# Reading a Helical Binder Against a DUF1572 Domain-Containing Protein

Our target is a DUF1572 domain-containing protein, and we improve a small helical binder against it one trial at a time.

Target sequence: MSSSQFAAEYIRVVKARFLDMKKTAERAFDQIDDEMIGWSPNEESNSIGIIVKHMSGNMVSRWTDFFHSDGEKPNRDRDDEFEGTITTREELDARWNRGWTVFLNALDGIGEDDLLRPVYIRGEAHTVMEAIERQMYHYSYHVGQIVYAAKQVQKSWTTLTIPKRKK

Starting binder: MFTLRDLLDEFDDDDKAQFLLDNPEELGDIDLDAEFDPNDPNFKQNVFDYLNDKAEKIGDDRKARRAAAQLISLAQDFFYESDDFRRRQ

Here is the predicted structure of the unmutated complex.
Amino acid sequence: MSSSQFAAEYIRVVKARFLDMKKTAERAFDQIDDEMIGWSPNEESNSIGIIVKHMSGNMVSRWTDFFHSDGEKPNRDRDDEFEGTITTREELDARWNRGWTVFLNALDGIGEDDLLRPVYIRGEAHTVMEAIERQMYHYSYHVGQIVYAAKQVQKSWTTLTIPKRKK
Amino acid sequence: MFTLRDLLDEFDDDDKAQFLLDNPEELGDIDLDAEFDPNDPNFKQNVFDYLNDKAEKIGDDRKARRAAAQLISLAQDFFYESDDFRRRQ
């Protein structure tokens, strides 16, 4: 296997995994009501709405102008990512889609010869491959949180009934 | 020429895609038959620029906002998934 074949396969695999986690989160969104988007077990815990605001803010920061600007943009508003709430599915979708549009466009622009190129996050050098894997870890962790929170909401509602066994 | 209807037609057994094909009026001012040149170097960006511009102008119509968001998500899936995965799904 040539190094070019390996790089092409790596890029194909990571793109597929990112799209899979996107679909996984969206299936979780489909299983909750609007009033549950802002739900958390206490004031200290992040809701699905907050997690989505954070992911979108991160995606826009890391992936806008990926090769030519730092992955931590000076105009990123981390306080906004964790303040307020998203209360409707429509607002959730809009924020989610904004982040993924930026991220997917950047991924599409990464070619086989780019994996070892340097990029910077808060001034710290990463290879493109390191930057991809940094966000693979981060986004999959948050998708796990989204799925877990969605199941907790359903569990809270279904703990009053015996789960049905079907096919 | 390429249309958003063509995009939606590529999804097999997808309830969200079929809903939009059957109920295009739910999309407000988004025209499923708007034409895009697939040979334009900016083809994907032109589609997303159109969708995002139209979605931003919907205002407070929650149904239209939801339909537009579904279309944007399907467009993301279409443009960034491999053909093999789409055919197998």

Every structure and every effect on binding in this talk is computed from models, and nothing here has been tested at the bench.

## Helices 3 and 4 against Glu90, Asn97 and Thr101

Trial 1 makes N52F, R65K and A69S together. Against the target, the triple mutant is predicted to perform better than the starting design, so it becomes the best design so far. Position 52 is on the binder's helix 3, where Asn52 has no steady partner. Phe52 packs on the target's Asn97, Arg98 and Thr101, and the binder's Phe48 now reaches Thr101 too. On helix 4, Lys65 still packs on the target's Glu90, as Arg65 did. Ser69 keeps what Ala69 had: packing on Asp93 and a hydrogen bond from its own backbone to Asn97. The binder's Tyr80 loses its packing on Leu19. A plausible reason for the gain is the new aromatic surface at position 52, but the mutations come together, so none can claim it alone.

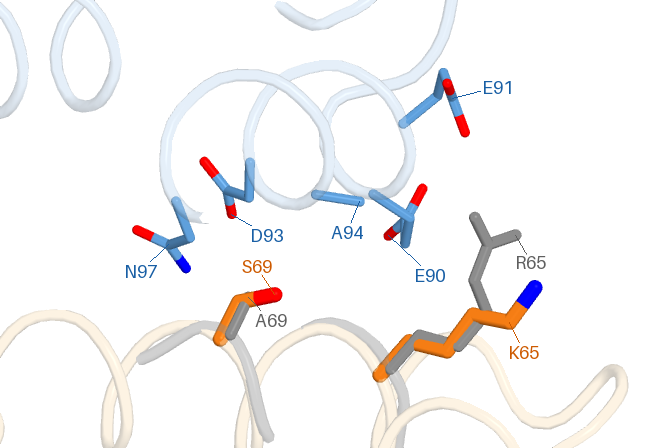
Close-up of A69S and R65K, with the old side chains in gray, the new ones in orange and the target's Glu90, Glu91, Asp93, Ala94 and Asn97 in blue. Only one of the repeated predictions is pictured each time, with dashes for its possible hydrogen bonds; some don't hold up in repeat predictions, and the text doesn't count them.

Trial 2 takes that design and adds Q76F, F85Y and R86H. If these are made, the binder is expected to bind the target much worse, and the best design so far stays as it is. Gln76, on helix 4, is a busy residue: its side chain hydrogen-bonds to the target's Lys22 and Thr101 and to the backbone of Asn97. Phe76 packs on Lys22, Trp100, Thr101 and Leu104, but its side chain cannot hydrogen-bond in that way. On helix 5, Tyr85 and His86 find no steady partner. The whole binder also shifts, and Ser69 loses its backbone hydrogen bond to Asn97. The likely problem is polar partners left unsatisfied around position 76, though the other two mutations may contribute.

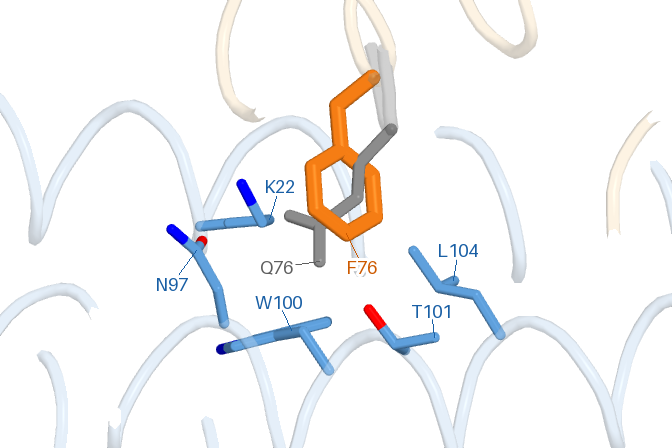
Close-up of Q76F, with the target's Lys22, Asn97, Trp100, Thr101 and Leu104.

Trial 3 tries K44E, K65Y and F85Y on the best design so far. As a result of this set, predicted affinity falls sharply, and nothing is carried forward. Before the change, Lys44 on helix 3 forms a salt bridge with the target's Asp108, Lys65 on helix 4 packs on Glu90, and Phe85 on helix 5 only grazes Asp20. Afterward the model cannot settle on how the binder sits, so there are no new contacts to read. K44E offers the simplest suspicion, since it would set a negative charge against the negative Asp108.

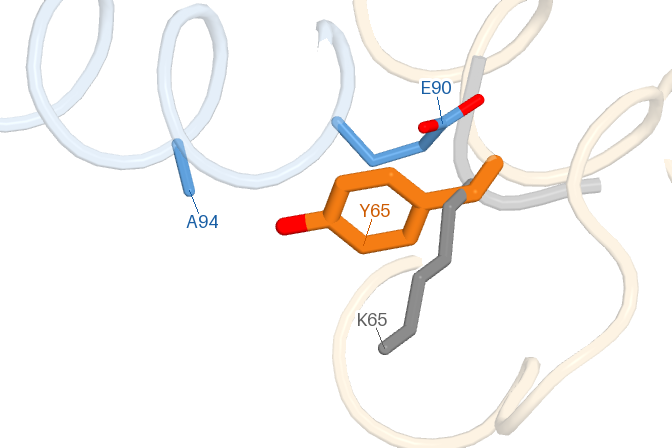
Close-up of K65Y, with the target's Glu90 and Ala94.

Trial 4 brings in F52L, I72Y and Y80Q. After these mutations, the binder is predicted to hold on to the target far more loosely than the best design so far does, so they are dropped. Phe52 is the helix 3 residue packing on the target's Asn97, Arg98 and Thr101. Ile72, on helix 4, packs on Asn97, and Tyr80, further along that helix, packs on Leu104 and Asp108. With the mutations in place, no reliable placement emerges. Perhaps the loss of two aromatic side chains, at 52 and 80, costs too much packing, but the trial cannot separate them from the bulkier Tyr72.

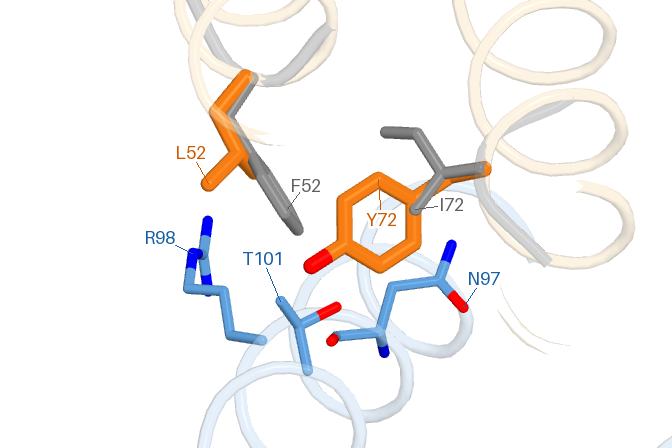
Close-up of F52L and I72Y, with the variant laid onto the earlier design's pose and the target's Asn97, Arg98 and Thr101 drawn.

## The charged rim and the far end of helix 4

Trial 5 combines F19E, R62K and S82D. Under these mutations, binding to the target is predicted to be better, and this is the new best design so far. Residue 19, on helix 2, touches nothing on the target before or after. On helix 4, Arg62 pairs with the target's Asp34 and Glu90, while Lys62 keeps only packing on Glu90. Asp82, in the loop after helix 4, lies loosely near Arg12. Elsewhere, the binder's Asp77 gains a salt bridge with Lys23, Tyr80 packs on Asn105, and Phe85 packs on Leu19. In exchange, Lys16 loses its salt bridge with Asp30, and Ser73 its hydrogen bonds to Lys22 and Glu26. With gains and losses this mixed, the contacts don't clearly explain the improvement.

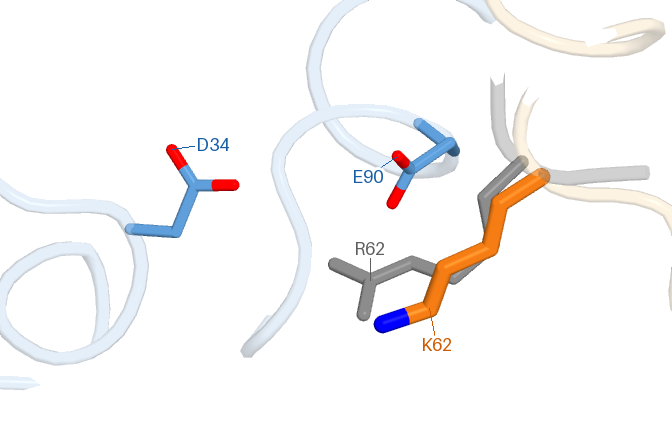
Close-up of R62K, with the target's Asp34 and Glu90.

Trial 6 makes F48M and E81K. Against the target, this form is predicted to perform much worse than the best design so far, which remains in place. Phe48, on helix 3, packs on the target's Thr101; Met48 makes only slight contact there. Glu81, in the loop after helix 4, forms a salt bridge with Lys23; Lys81 loses it and brushes Leu19. The binder shifts, recovering the Lys16 and Ser73 contacts lost in the previous trial, but Phe85 comes away from Leu19 and Asp20. A fair inference is that a positive charge at 81 is unwelcome near the positive Lys23, though F48M may share the blame.

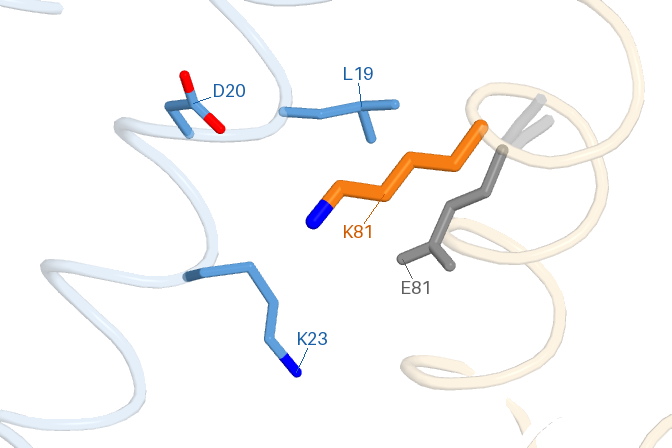
Close-up of E81K, with the target's Leu19, Asp20 and Lys23.

Trial 7 tests K44R, K62L and D84G. If these are made, the binder is expected to bind the target much worse, so the best design so far is kept. On helix 3, Arg44 preserves the salt bridge with the target's Asp108 and packs on it as well. On helix 4, Leu62 still packs on Glu90, as Lys62 did, but without a charge. On helix 5, Asp84 sits close to Arg12, and Gly84 has no side chain to reach it. Phe85 also loses its packing on Leu19 and Asp20. The drop may reflect the two charges given up beside oppositely charged target residues, at 62 and 84.

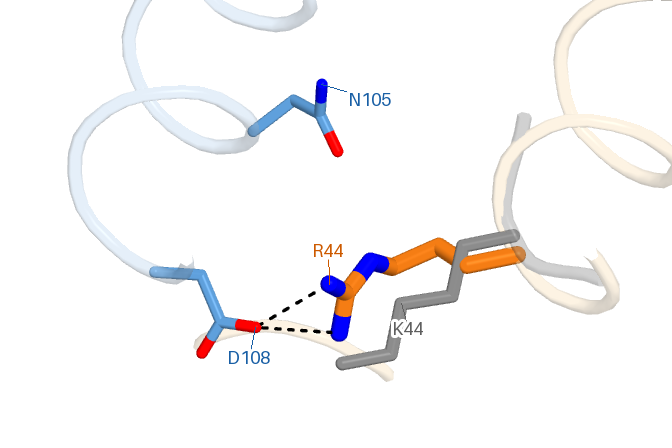
Close-up of K44R, with the target's Asn105 and Asp108.

## The middle of helix 4, and its neighbors on helix 3

Trial 8 puts in S69Y and S73Y. As a result of this pair, predicted affinity drops steeply, and neither mutation is kept. Both positions are on helix 4. Ser69 hydrogen-bonds through its backbone to the target's Asn97, and Ser73 lies lightly against Lys22 and Asn97. The modeled complex loses any dependable arrangement once both become tyrosine. Size is the natural suspect: two small side chains close to the target are replaced by two large ones.

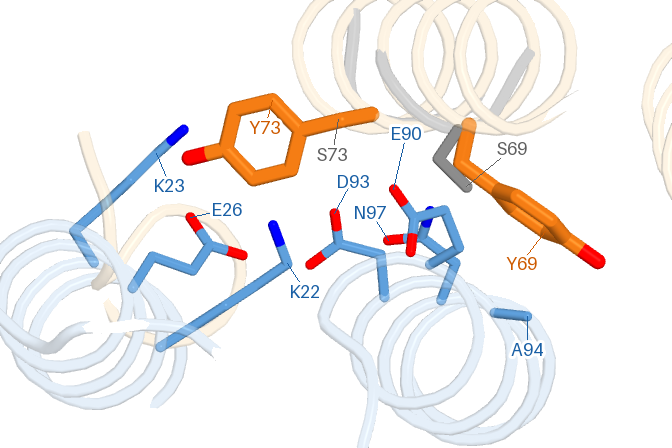
Close-up of S69Y and S73Y, with the variant laid onto the earlier design's pose and the target's Lys22, Lys23, Glu26, Glu90, Asp93, Ala94 and Asn97 drawn.

Trial 9 pairs Q45F with R66H. After these mutations, the binder is predicted to hold on to the target far more loosely than the best design so far does, and we leave them behind. Gln45, on helix 3, has no steady partner on the target. Arg66, on helix 4, forms salt bridges with Asp34 and Glu90 and packs on Glu90. The variant's position on the target is too uncertain to give new contacts. Histidine is smaller than arginine and often uncharged, so it may be a weaker match for those acids, but Q45F could matter as well.

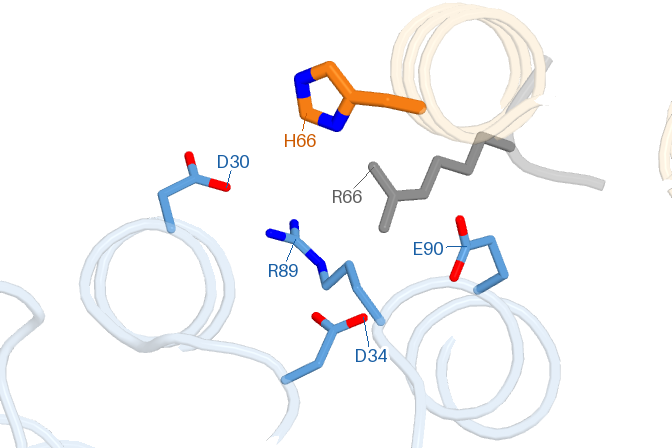
Close-up of R66H, with the target's Asp30, Asp34, Arg89 and Glu90.

Trial 10 changes helix 3 alone, with F48K, F52E and E56R. Under these mutations, binding to the target is predicted to be much worse, and the best design so far stands. Phe48 packs on the target's Thr101, Phe52 packs on Asn97, Arg98 and Thr101, and Glu56 forms a salt bridge with Arg98. The model finds no trustworthy way to place the changed helix. One likely cost is E56R, which would turn an attraction to Arg98 into a repulsion, although both aromatic residues disappear at the same time.

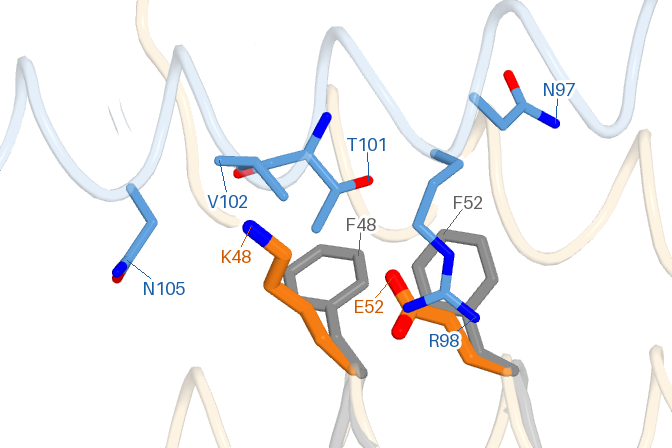
Close-up of F52E and F48K, with the variant laid onto the earlier design's pose and the target's Asn97, Arg98, Thr101, Val102 and Asn105 drawn.

Trial 11 makes Q45T, F48Y and R66K. Against the target, this form is predicted to perform much worse than the best design so far, so nothing changes. On paper the swaps look mild. Gln45 has no steady target contact, Tyr48 is still aromatic where Phe48 packs on Thr101, and Lys66 is still positive where Arg66 pairs with Asp34 and Glu90. Yet the binder's placement becomes unreliable. The earlier contacts don't explain so large a drop, and we can't tell which mutation drives it.

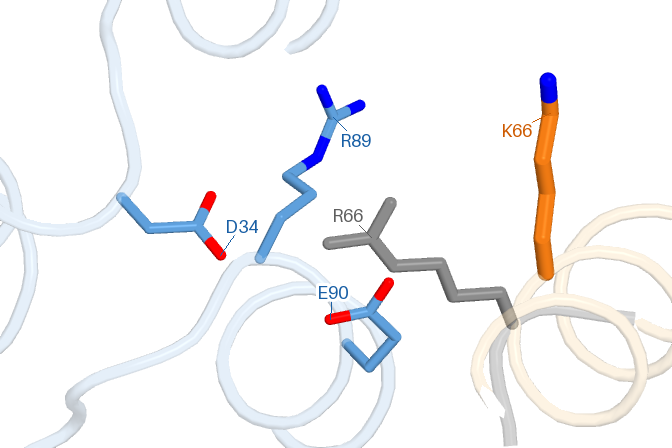
Close-up of R66K, with the target's Asp34, Arg89 and Glu90.

Trial 12 joins Q45F, K65Y and I72L. If these are made, the binder is expected to bind the target much worse, and the best design so far carries on unchanged. Gln45 is the helix 3 residue without a steady partner. On helix 4, Lys65 packs on the target's Glu90 and Ile72 packs on Asn97. Again the model gives no settled complex to inspect. K65Y removes a positive charge next to the negative Glu90, which may hurt, but the other mutations cannot be ruled out.

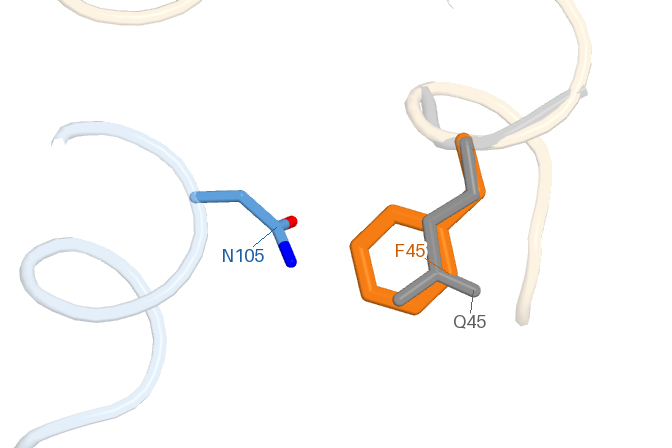
Close-up of Q45F, with the variant laid onto the earlier design's pose and the target's Asn105 drawn.

Trial 13 introduces F48N, R66T and S69T. As a result, predicted affinity falls heavily, and the set is discarded. Phe48 packs on the target's Thr101, Arg66 pairs with Asp34 and Glu90, and Ser69 makes its backbone hydrogen bond to Asn97. None of this can be followed into the variant, whose placement is unclear. The plainest inference concerns R66T, since threonine carries no charge to offer the two acids, but F48N also gives up an aromatic side chain.

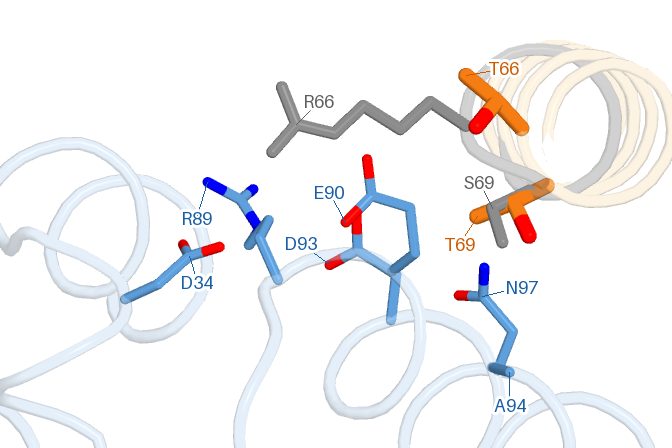
Close-up of S69T and R66T, with the target's Asp34, Arg89, Glu90, Asp93, Ala94 and Asn97.

## Away from the contact surface, and back to the salt bridges

Trial 14 makes F11A and A34K. After these mutations, the binder is predicted to hold on to the target more tightly than the best design so far does, and it takes over that title. Residue 11 is on helix 1 and residue 34 is in a loop. Neither has a steady target contact, before or after. The contacts therefore offer no explanation, and the trial does not show which mutation helps.

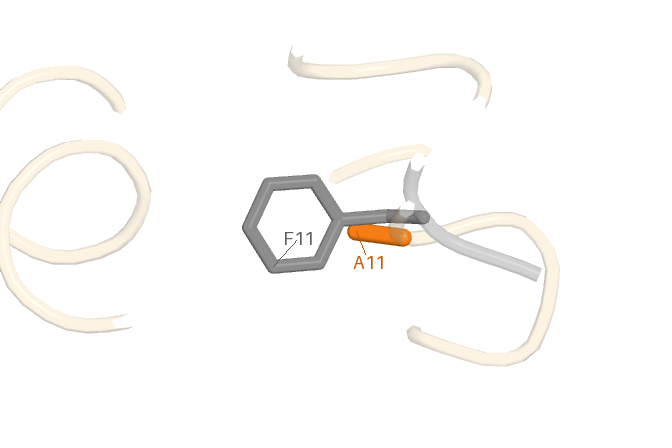
Close-up of F11A, where no target residue is close enough to be drawn.

Trial 15 returns to the loop after helix 4 with E81K, alongside D12E. Under these mutations, binding to the target is predicted to be worse, so the best design so far keeps its place. Residue 12, in a loop, has no steady target contact as either acid. Glu81 forms a salt bridge with the target's Lys23, while Lys81 only skims Leu19. The neighboring Phe85 loses its packing on Leu19 and Lys23. The likeliest reason is that Lys81 repels Lys23 where Glu81 attracts it.

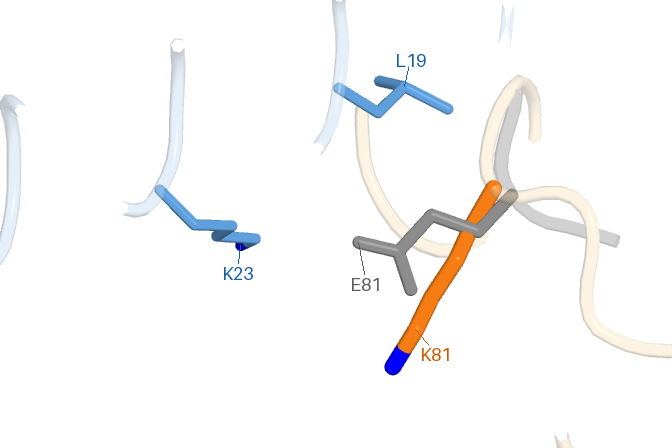
Close-up of E81K, with the target's Leu19 and Lys23.

Trial 16 combines E56W, R66Q and E81D. Against the target, this form is predicted to perform much worse than the best design so far, and it is not adopted. Glu56, on helix 3, has its salt bridge with the target's Arg98. Arg66, on helix 4, pairs with and packs on Glu90, and Glu81 pairs with Lys23. The variant has no firm placement on the target. Asp81 keeps its negative charge, so the more obvious losses are the charges at 56 and 66, though the trial does not separate them.

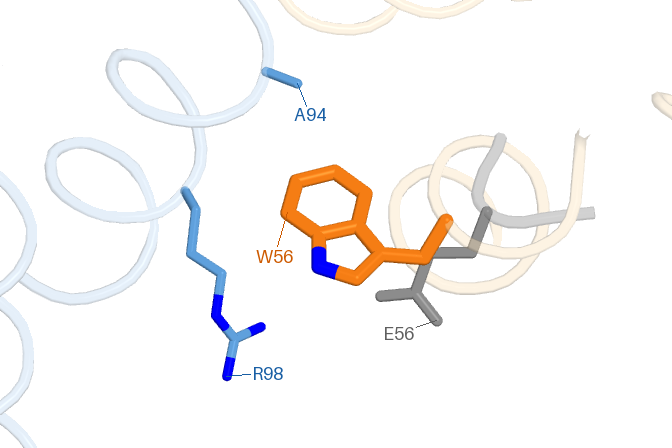
Close-up of E56W, with the target's Ala94 and Arg98.

The best design overall is therefore the one from trial 14, predicted to bind much better than the starting design.

Final binder: MFTLRDLLDEADDDDKAQELLDNPEELGDIDLDKEFDPNDPNFKQNVFDYLFDKAEKIGDDKKAKRAASQLISLAQDFFYEDDDFRRRQ

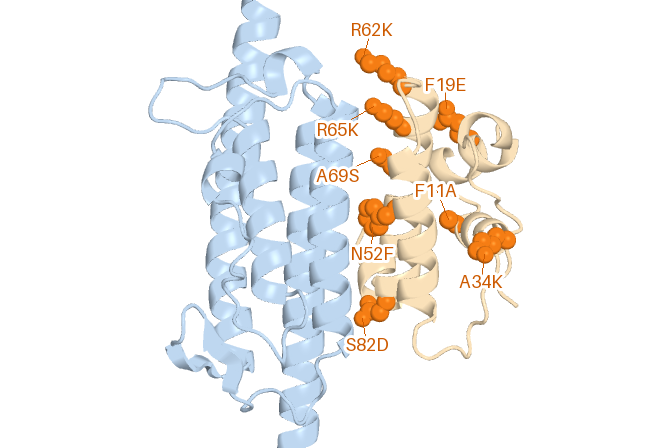
The whole final complex, with the target in pale blue, the binder in pale orange and the side chains that differ from the start shown as orange spheres.

## What this target wants from a binder

The predictions favor a binder whose helices 3 and 4 carry most of the interface, with charges matched to the target's own.

On helix 3, they favor aromatic residues at 48 and 52, against the target's Asn97, Arg98 and Thr101. Every replacement tried for either phenylalanine sits in a losing set, always with other changes. A positive residue at 44 suits Asp108, and a negative one at 56 suits Arg98.

On helix 4, positive side chains at 62, 65 and 66 suit the acidic patch around Glu90. Arginine looks like the safest choice at 66, since even lysine appears only in a losing set. Positions 69 and 73 seem to want small residues, with serine the one to keep. Ile72 packs on Asn97, and Gln76 is worth keeping for its hydrogen bonds. Tyr80 packs on Leu104, Asn105 and Asp108.

Toward the end of the chain, the predictions favor acids at 77, 81 and 84, near Lys23 and Arg12, with Phe85 packed between them. The clearest thing to avoid is a lysine at 81: it does poorly in two different settings, although never tested alone.

Finally, positions that don't touch the target still matter. Changes at 11, 19 and 34 belong to winning sets, while changes at 45 appear only in losing ones, and the contacts don't say why. These are leads for the bench, where the binding itself remains to be tested.